# Changes to a minibinder for a Strongyloidea NR LBD domain-containing protein

The target is an NR LBD domain-containing protein from Strongyloidea.

Target sequence: MTSEHVVNLLEKEYQAIQMFVSSMPHIDEISENDIPKLLSRTVFAIMAVRHCYRMAETELVFECGSRVPLTGLPPPFVAFFRRVVEKAPAFKTVVDWEPQSYCALQAMQFFSGNTDSNLLDLHSKAAADHVQSKIVNALKDHCSTAQPNKLARIVEQVGI

Starting binder and first template: SFKELLEELIDDDDDDDVLRGYLKNIIKTLKEIKKTSKNPKEFYSKAIDYLASLFEELVEENEDDDDDDDGEDEVFYLIFIAIRAVKELLSK

Modelled complex:
Amino acid sequence: MTSEHVVNLLEKEYQAIQMFVSSMPHIDEISENDIPKLLSRTVFAIMAVRHCYRMAETELVFECGSRVPLTGLPPPFVAFFRRVVEKAPAFKTVVDWEPQSYCALQAMQFFSGNTDSNLLDLHSKAAADHVQSKIVNALKDHCSTAQPNKLARIVEQVGI
Amino acid sequence: SFKELLEELIDDDDDDDVLRGYLKNIIKTLKEIKKTSKNPKEFYSKAIDYLASLFEELVEENEDDDDDDDGEDEVFYLIFIAIRAVKELLSK
Repeated sequence: MTSEHVVNLLEKEYQAIQMFVSSMPHIDEISENDIPKLLSRTVFAIMAVRHCYRMAETELVFECGSRVPLTGLPPPFVAFFRRVVEKAPAFKTVVDWEPQSYCALQAMQFFSGNTDSNLLDLHSKAAADHVQSKIVNALKDHCSTAQPNKLARIVEQVGI
Repeated sequence: SFKELLEELIDDDDDDDVLRGYLKNIIKTLKEIKKTSKNPKEFYSKAIDYLASLFEELVEENEDDDDDDDGEDEVFYLIFIAIRAVKELLSK
């Protein structure tokens, strides 16, 4: 598999992430100017969740089913995805991987770009905090038992 | 579109955004590599080597992993945009 083909796979995944973000409930409460800012700070974290979900042993698995070992990645990406490969086994044992958890984790990554930043306008910041709170409560309800500890462990394992 | 993003980043507007400053310099360097390359394969190889060296250096400089607030995700975004720029320059 060529390096150029792997770049195409990553571009398709980025486009899928853009579509996911644009379809999230309450995303219209975020300013159009703030969405690209949040994406630029969170795209790798979202990709990490997606690849932890799909990963087969030590290979990245893309939505089309293509398997790419670390040695098949363009060199600039290797360090980033090596950490994903290293953390995925522990992460997989913690998350139940139902659709709600998968979607909630990606959404949590996206809105985590709001932390320690004053680049969002006041309305977008308040809306992002509100939506993130709703996502945390939904994930807590889904986990049912030790939600605060389980949720924190999930977030820690992805490397946020 | 990505082509519009590249044109906006290349604009000569003053911008205090550190990320945008890095992107402008990277795109400028990639264009110079293209000018001095014999063919598309040589350009791609030189561009990837340049980016690998640059981002290895940037990762080392941002090795302040003392809290949850790091620049690693922004470095990844820089790499991703830079490689897309390589593809765009190849298509010309």

All structures and binding outcomes here are computer predictions, not measurements.

1. What happens with histidine in place of Arg84, on the binder's fourth helix? The change is predicted to diminish binding. Arg84 lies against target Glu11 and forms a salt bridge with it, which the shorter, mostly neutral histidine probably cannot keep. The mutant has no reliable modelled position on the target, so its contacts are unknown.

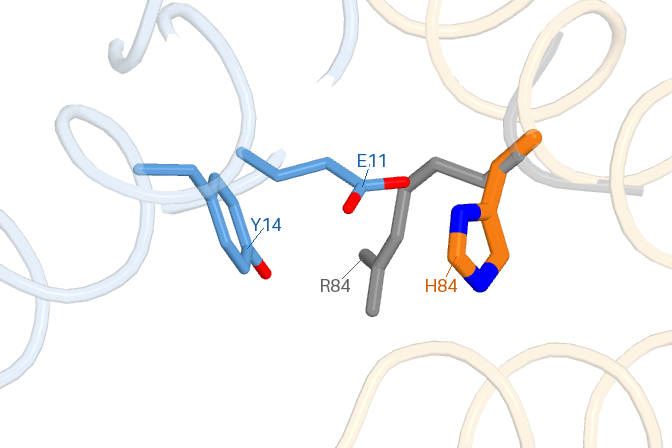
Histidine (orange) in place of Arg84 (gray), with target Glu11 and Tyr14 (blue). Here and below, any dashes link polar atoms that lie close in one sampled model; some don't hold up in repeat predictions, and the text doesn't count them.

2. How does the binder fare with isoleucine in place of Leu51 and arginine in place of Tyr77? The pair is computed to be unfavorable. Leu51, on helix 3, only grazes target Pro76, while Tyr77, on helix 4, rests on target Ser40 and Val43. A positive charge may be unwelcome so near target Arg41, but the mutant's placement is uncertain and either change could be responsible.

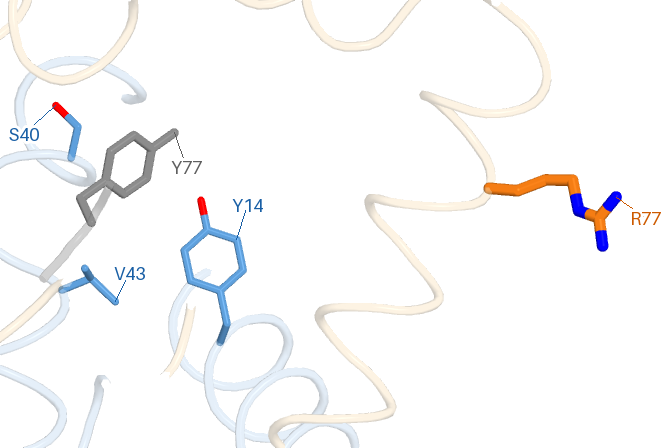
Arginine in place of Tyr77, overlaid on the template's pose, with target Tyr14, Ser40 and Val43.

3. What does lysine in place of Phe80 do? It brings a predicted loss. This helix 4 ring sits against target Leu10, Glu11, Tyr14 and Phe77. Lysine could in principle pair with Glu11, but it probably makes a poor substitute among such largely nonpolar neighbors. No dependable model of the complex emerges.

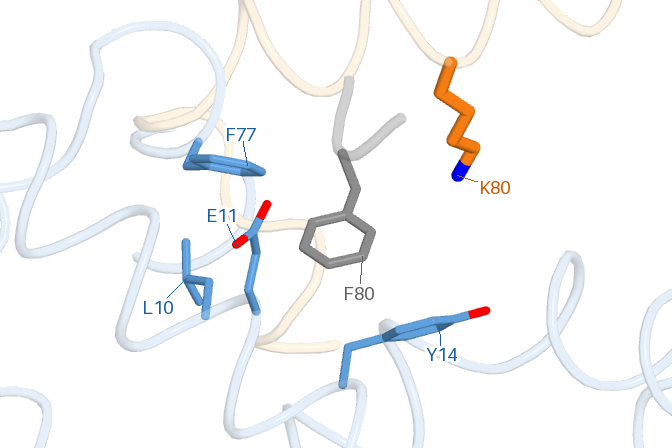
Lysine in place of Phe80, overlaid on the template's pose, with target Leu10, Glu11, Tyr14 and Phe77.

4. What about tyrosine in place of Glu74 and tryptophan in place of Phe80? Together they are predicted to be harmful. Tyrosine lacks the charge for Glu74's salt bridge to target Arg41, and tryptophan may be too bulky for the site by target Leu10 and Tyr14. With both helix 4 positions changed and the bound arrangement unclear, these explanations cannot be separated.

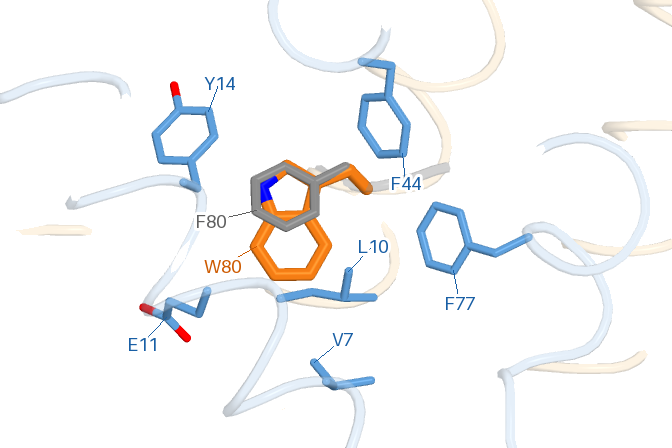
Tryptophan in place of Phe80, with target residues including Leu10, Glu11, Tyr14 and Phe77.

5. What follows from alanine in place of both Val75 and Phe80? This is predicted to destabilize the complex. Binder Val75 touches the target's Phe80, while the binder's Phe80 covers the patch around target Leu10 and Tyr14. Trimming both to methyl groups presumably sacrifices nonpolar packing, though the mutant cannot be placed well enough to show it.

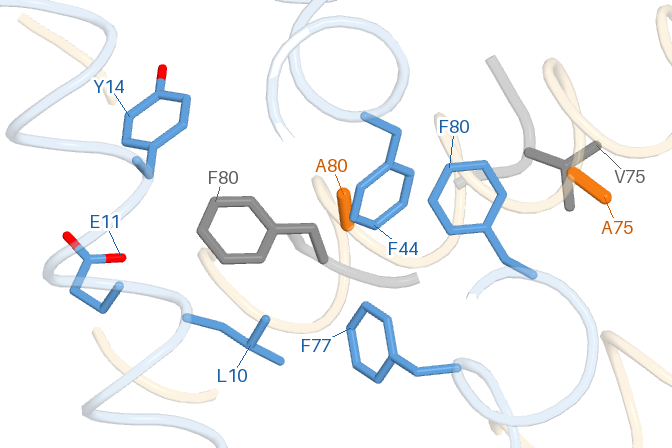
Alanine in place of Val75 and Phe80, with target residues including Leu10, Tyr14, Phe77 and Phe80.

6. How does binding respond to tyrosine in place of Phe2 and glycine in place of Ala52? There is a large predicted gain, and this mutant becomes the template. Neither ring at position 2, on helix 1, keeps contact with the target. On helix 3, Ala52 presses on target Pro76, whereas glycine only brushes Pro75 and Pro76. Binder Leu51 now meets Pro76 and binder Val59 reaches target Ala79, although Tyr44 leaves target Ser3 and Arg84 stops packing against target Glu11. Losing the methyl group may let helix 3 settle closer, but neither change is tested alone.

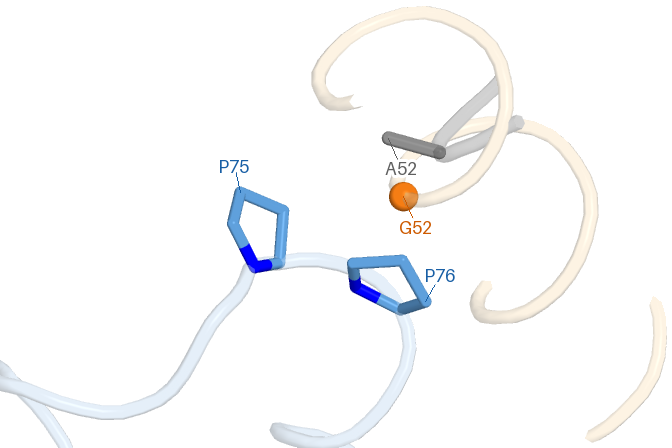
Glycine in place of Ala52, with target Pro75 and Pro76.

7. What comes of lysine in place of Asp69 and phenylalanine in place of Tyr77? The pair is predicted to boost binding, and both changes are kept. In a loop, Asp69 has no lasting target contact and Lys69 just skims target Ile160. Binder Phe77 rests on target Tyr14, Ser40 and Val43 as the tyrosine does, so the hydroxyl seems dispensable. Binder Phe55 also gains contact with target Pro76. The contacts do not reveal which change matters more.

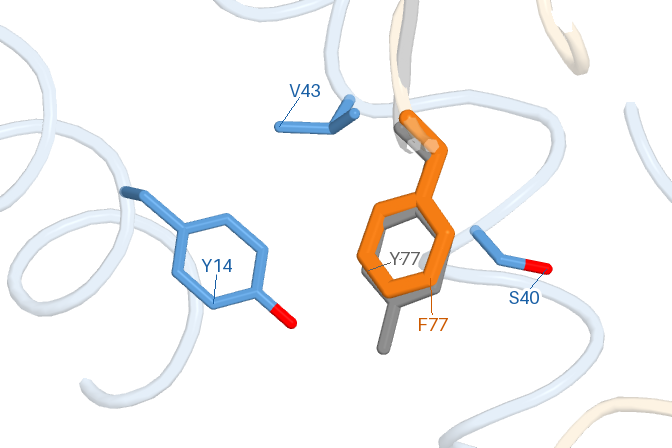
Phenylalanine in place of Tyr77, with target Tyr14, Ser40 and Val43.

8. What is the effect of leucine in place of Arg84 and arginine in place of Glu88? They are computed to be highly unfavorable. In this template neither helix 4 position steadily touches the target. Leu84 now leans on target Glu11, while Arg88 stays clear. The binder shifts, gaining contacts with target Glu11, Tyr14 and Phe44, but its Ile48, Leu51 and Val59 lose target Pro75, Pro76 and Ala79. That weakening along helix 3 may outweigh the additions.

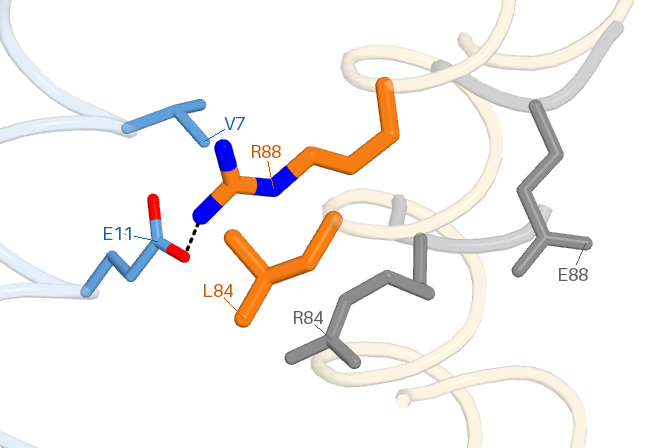
Leucine in place of Arg84 and arginine in place of Glu88, with target Val7 and Glu11.

9. What does arginine in place of Glu88 do alone? It is predicted to diminish binding sharply, so the previous loss need not come from Leu84. Glu88 has no steady partner on the target and the mutant finds no convincing bound position, leaving the result unexplained by contacts.

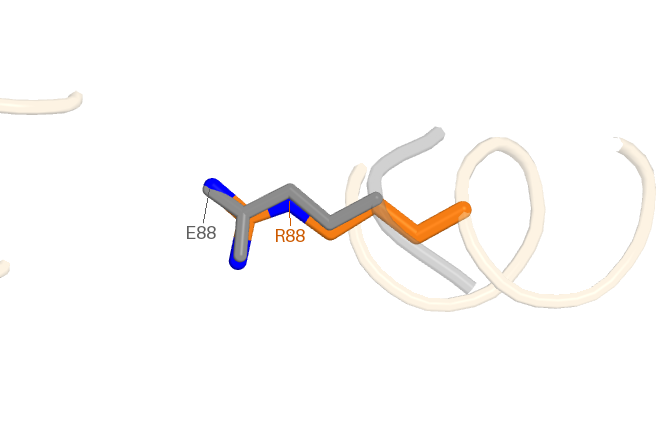
Arginine in place of Glu88, with no target residue near enough to draw.

10. How does tyrosine in place of Lys87 fare? The predicted loss is large. Near the end of helix 4, Lys87 hydrogen-bonds to target Asn8 and forms a salt bridge with target Glu11. A neutral ring cannot replace that charge pair, which may be why the mutant has no trustworthy placement.

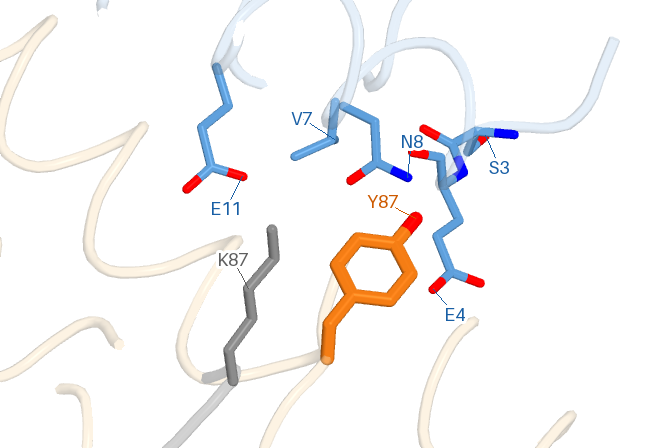
Tyrosine in place of Lys87, with target residues including Val7, Asn8 and Glu11.

11. What happens with aspartate in place of Glu72? The change is predicted to be harmless but no help, and the template stays. Early in helix 4, Glu72 touches target Phe80 and forms a salt bridge with target Arg83. The shorter aspartate keeps only the bridge, suggesting that charge matters more here than length.

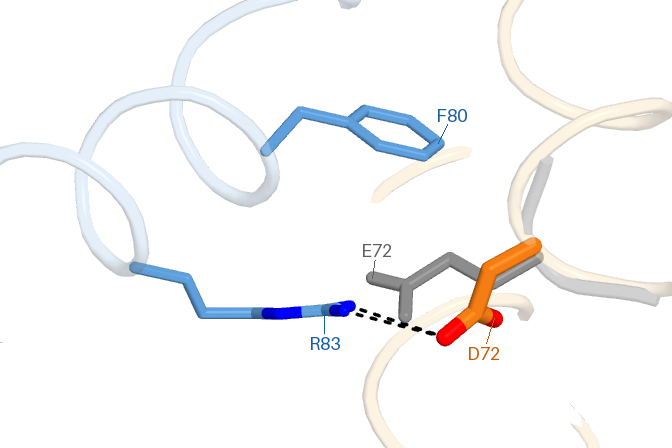
Aspartate in place of Glu72, with target Phe80 and Arg83.

12. What about leucine in place of Phe76? It is predicted to destabilize the complex greatly. From helix 4, Phe76 nestles among target Val43, Phe44, Met47, Phe77, Phe80 and Phe81. Leucine reaches only Phe44, Phe77 and Phe80, and the binder moves, losing contacts made by its Leu51 and Val59. Hydrophobicity alone seems insufficient without the ring's reach and shape.

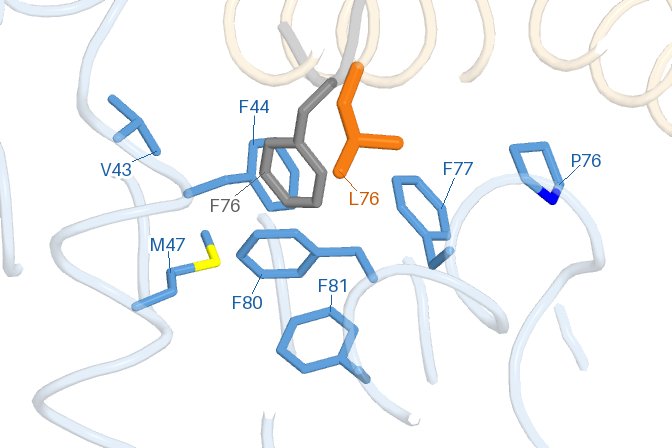
Leucine in place of Phe76, with target residues including Val43, Phe44, Met47, Phe77, Phe80 and Phe81.

13. What follows from tryptophan in place of Tyr44 and leucine in place of Glu74? Predicted binding is about the same, and neither is kept. On helix 3, Tyr44 touches target Glu4; tryptophan adds contact with target Val7 and a hydrogen bond to Ser3. Leu74 still lies against target Arg41, giving up the salt bridge but also removing a negative charge near target Asp116. Gains and losses may cancel.

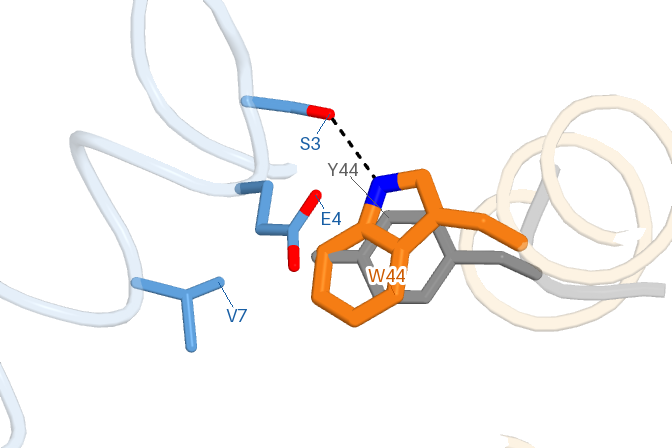
Tryptophan in place of Tyr44, with target Ser3, Glu4 and Val7.

14. How does binding respond to glutamine in place of the binder's Phe77? The change is computed to be roughly neutral, so phenylalanine stays. Glutamine keeps the ring's contacts with target Tyr14, Ser40 and Val43 and adds hydrogen bonds to Tyr14 and the Ser40 backbone, while binder Phe80 loses target Met47. This partly polar site appears to accept either chemistry.

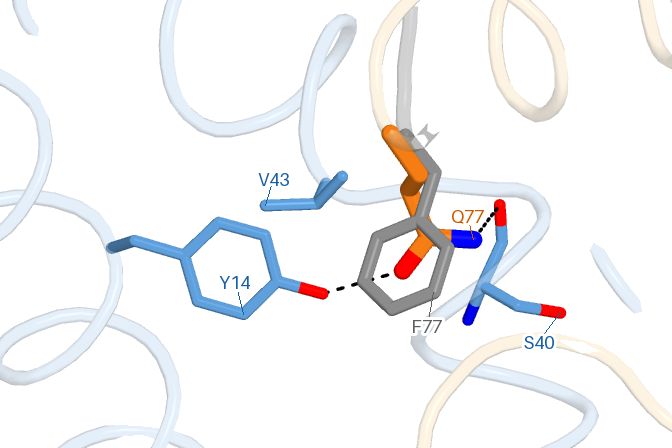
Glutamine in place of Phe77, with target Tyr14, Ser40 and Val43.

15. What does tryptophan in place of Asp73 do? It is predicted to be very harmful. Asp73, on helix 4, sits against target Arg41, where a small acid plausibly fits better than a bulky neutral ring. The modelled complex is too uncertain to confirm crowding.

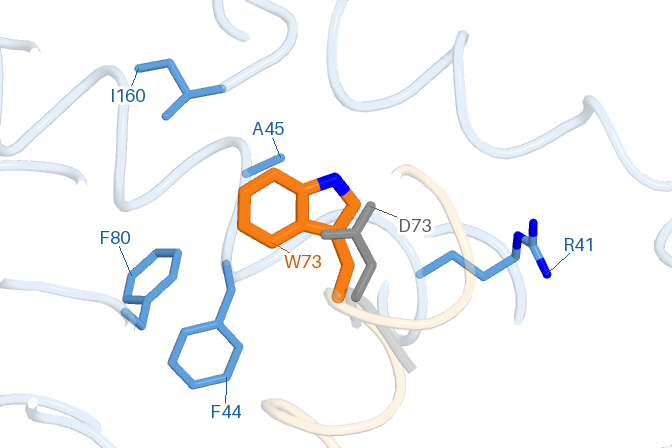
Tryptophan in place of Asp73, with target residues including Arg41, Phe44 and Ala45.

16. What comes of tyrosine in place of Phe76? A large predicted loss follows. The only addition is a hydroxyl, but the target pocket around Phe44, Met47 and Phe81 offers it little to hydrogen-bond with. Burying it is probably costly, although no reliable structure shows where it goes.

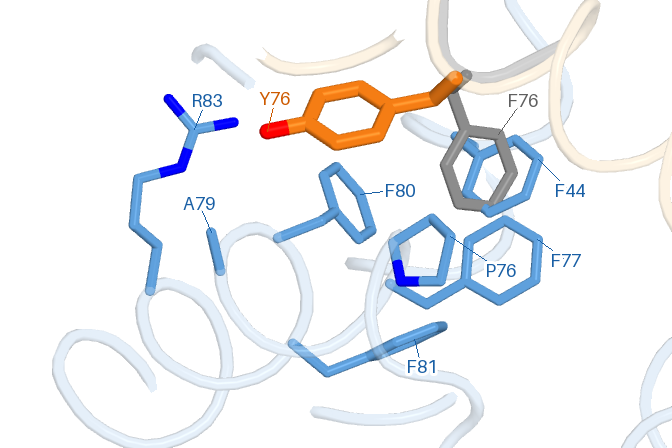
Tyrosine in place of Phe76, with target residues including Phe44, Phe77, Phe80 and Phe81.

17. What is the effect of methionine in place of Ile48? It is predicted to stabilize the complex and joins the template. Ile48, on helix 3, touches target Pro75, while the longer, flexible methionine spans Pro75 and Pro76, which may explain the gain. Binder loop residues Asp11 and Asp15 also engage target Lys37 and Asn118. In exchange, Glu74 loses its salt bridge to target Arg41, and binder Val75 and Phe77 part from target Phe80 and Tyr14, respectively.

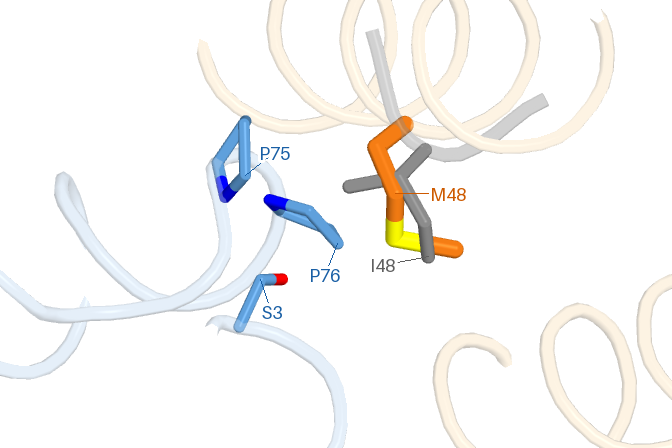
Methionine in place of Ile48, with target Ser3, Pro75 and Pro76.

18. How does the binder fare with asparagine in place of Asp73 and tyrosine in place of Lys87? The pair is computed to be strongly unfavorable. Asp73 here rests on target Phe44; asparagine touches target Arg41 and hydrogen-bonds to the backbone of Phe44 and Ala45. Tyr87 gives up the salt bridge to target Glu11 and scarcely reaches Glu4 and Val7. Binder Glu74 and Phe77 regain contacts, while Leu9, Asp15 and Asp16 lose theirs. Given mutant 10, Tyr87 is the likelier cause, and the effect of Asn73 remains unknown.

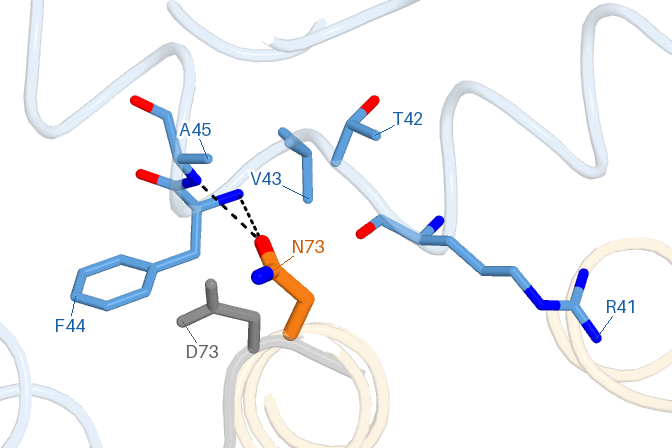
Asparagine in place of Asp73, with target residues including Arg41, Phe44 and Ala45.

The best design overall is mutant 17, a large predicted gain over the start. It carries Tyr2, Met48, Gly52, Lys69 and Phe77.

Final sequence: SYKELLEELIDDDDDDDVLRGYLKNIIKTLKEIKKTSKNPKEFYSKAMDYLGSLFEELVEENEDDDDDKDGEDEVFFLIFIAIRAVKELLSK

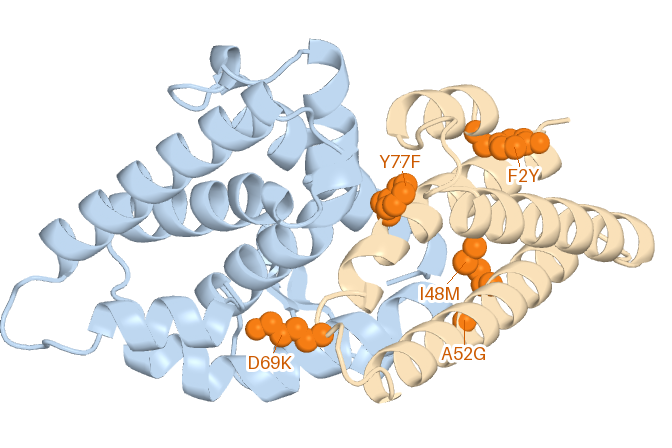
The final complex, with the target pale blue, the binder pale orange and side chains that differ from the start as orange spheres.

The predictions favor a binder whose fourth helix lays a nonpolar face on the target. Phenylalanine is preferred at position 76, in the pocket around target Phe44, Met47 and Phe81, and at position 80, beside target Leu10 and Tyr14, with binder Ile79 and Ile83 packing alongside. Charge pairs flank this face: Lys87 with target Glu11, and either acid at position 72 with target Arg83. Position 77 accepts phenylalanine or glutamine.

On helix 3, the predictions favor close packing over target Pro75, Pro76 and Ala79, using methionine at 48 with Leu51, Phe55 and Val59, and probably glycine at 52 to make room. They argue against leucine or tyrosine at 76, lysine at 80, tryptophan at 73, tyrosine at 87, histidine at 84 and arginine at 88, even though those last two positions make no steady target contact in the final design.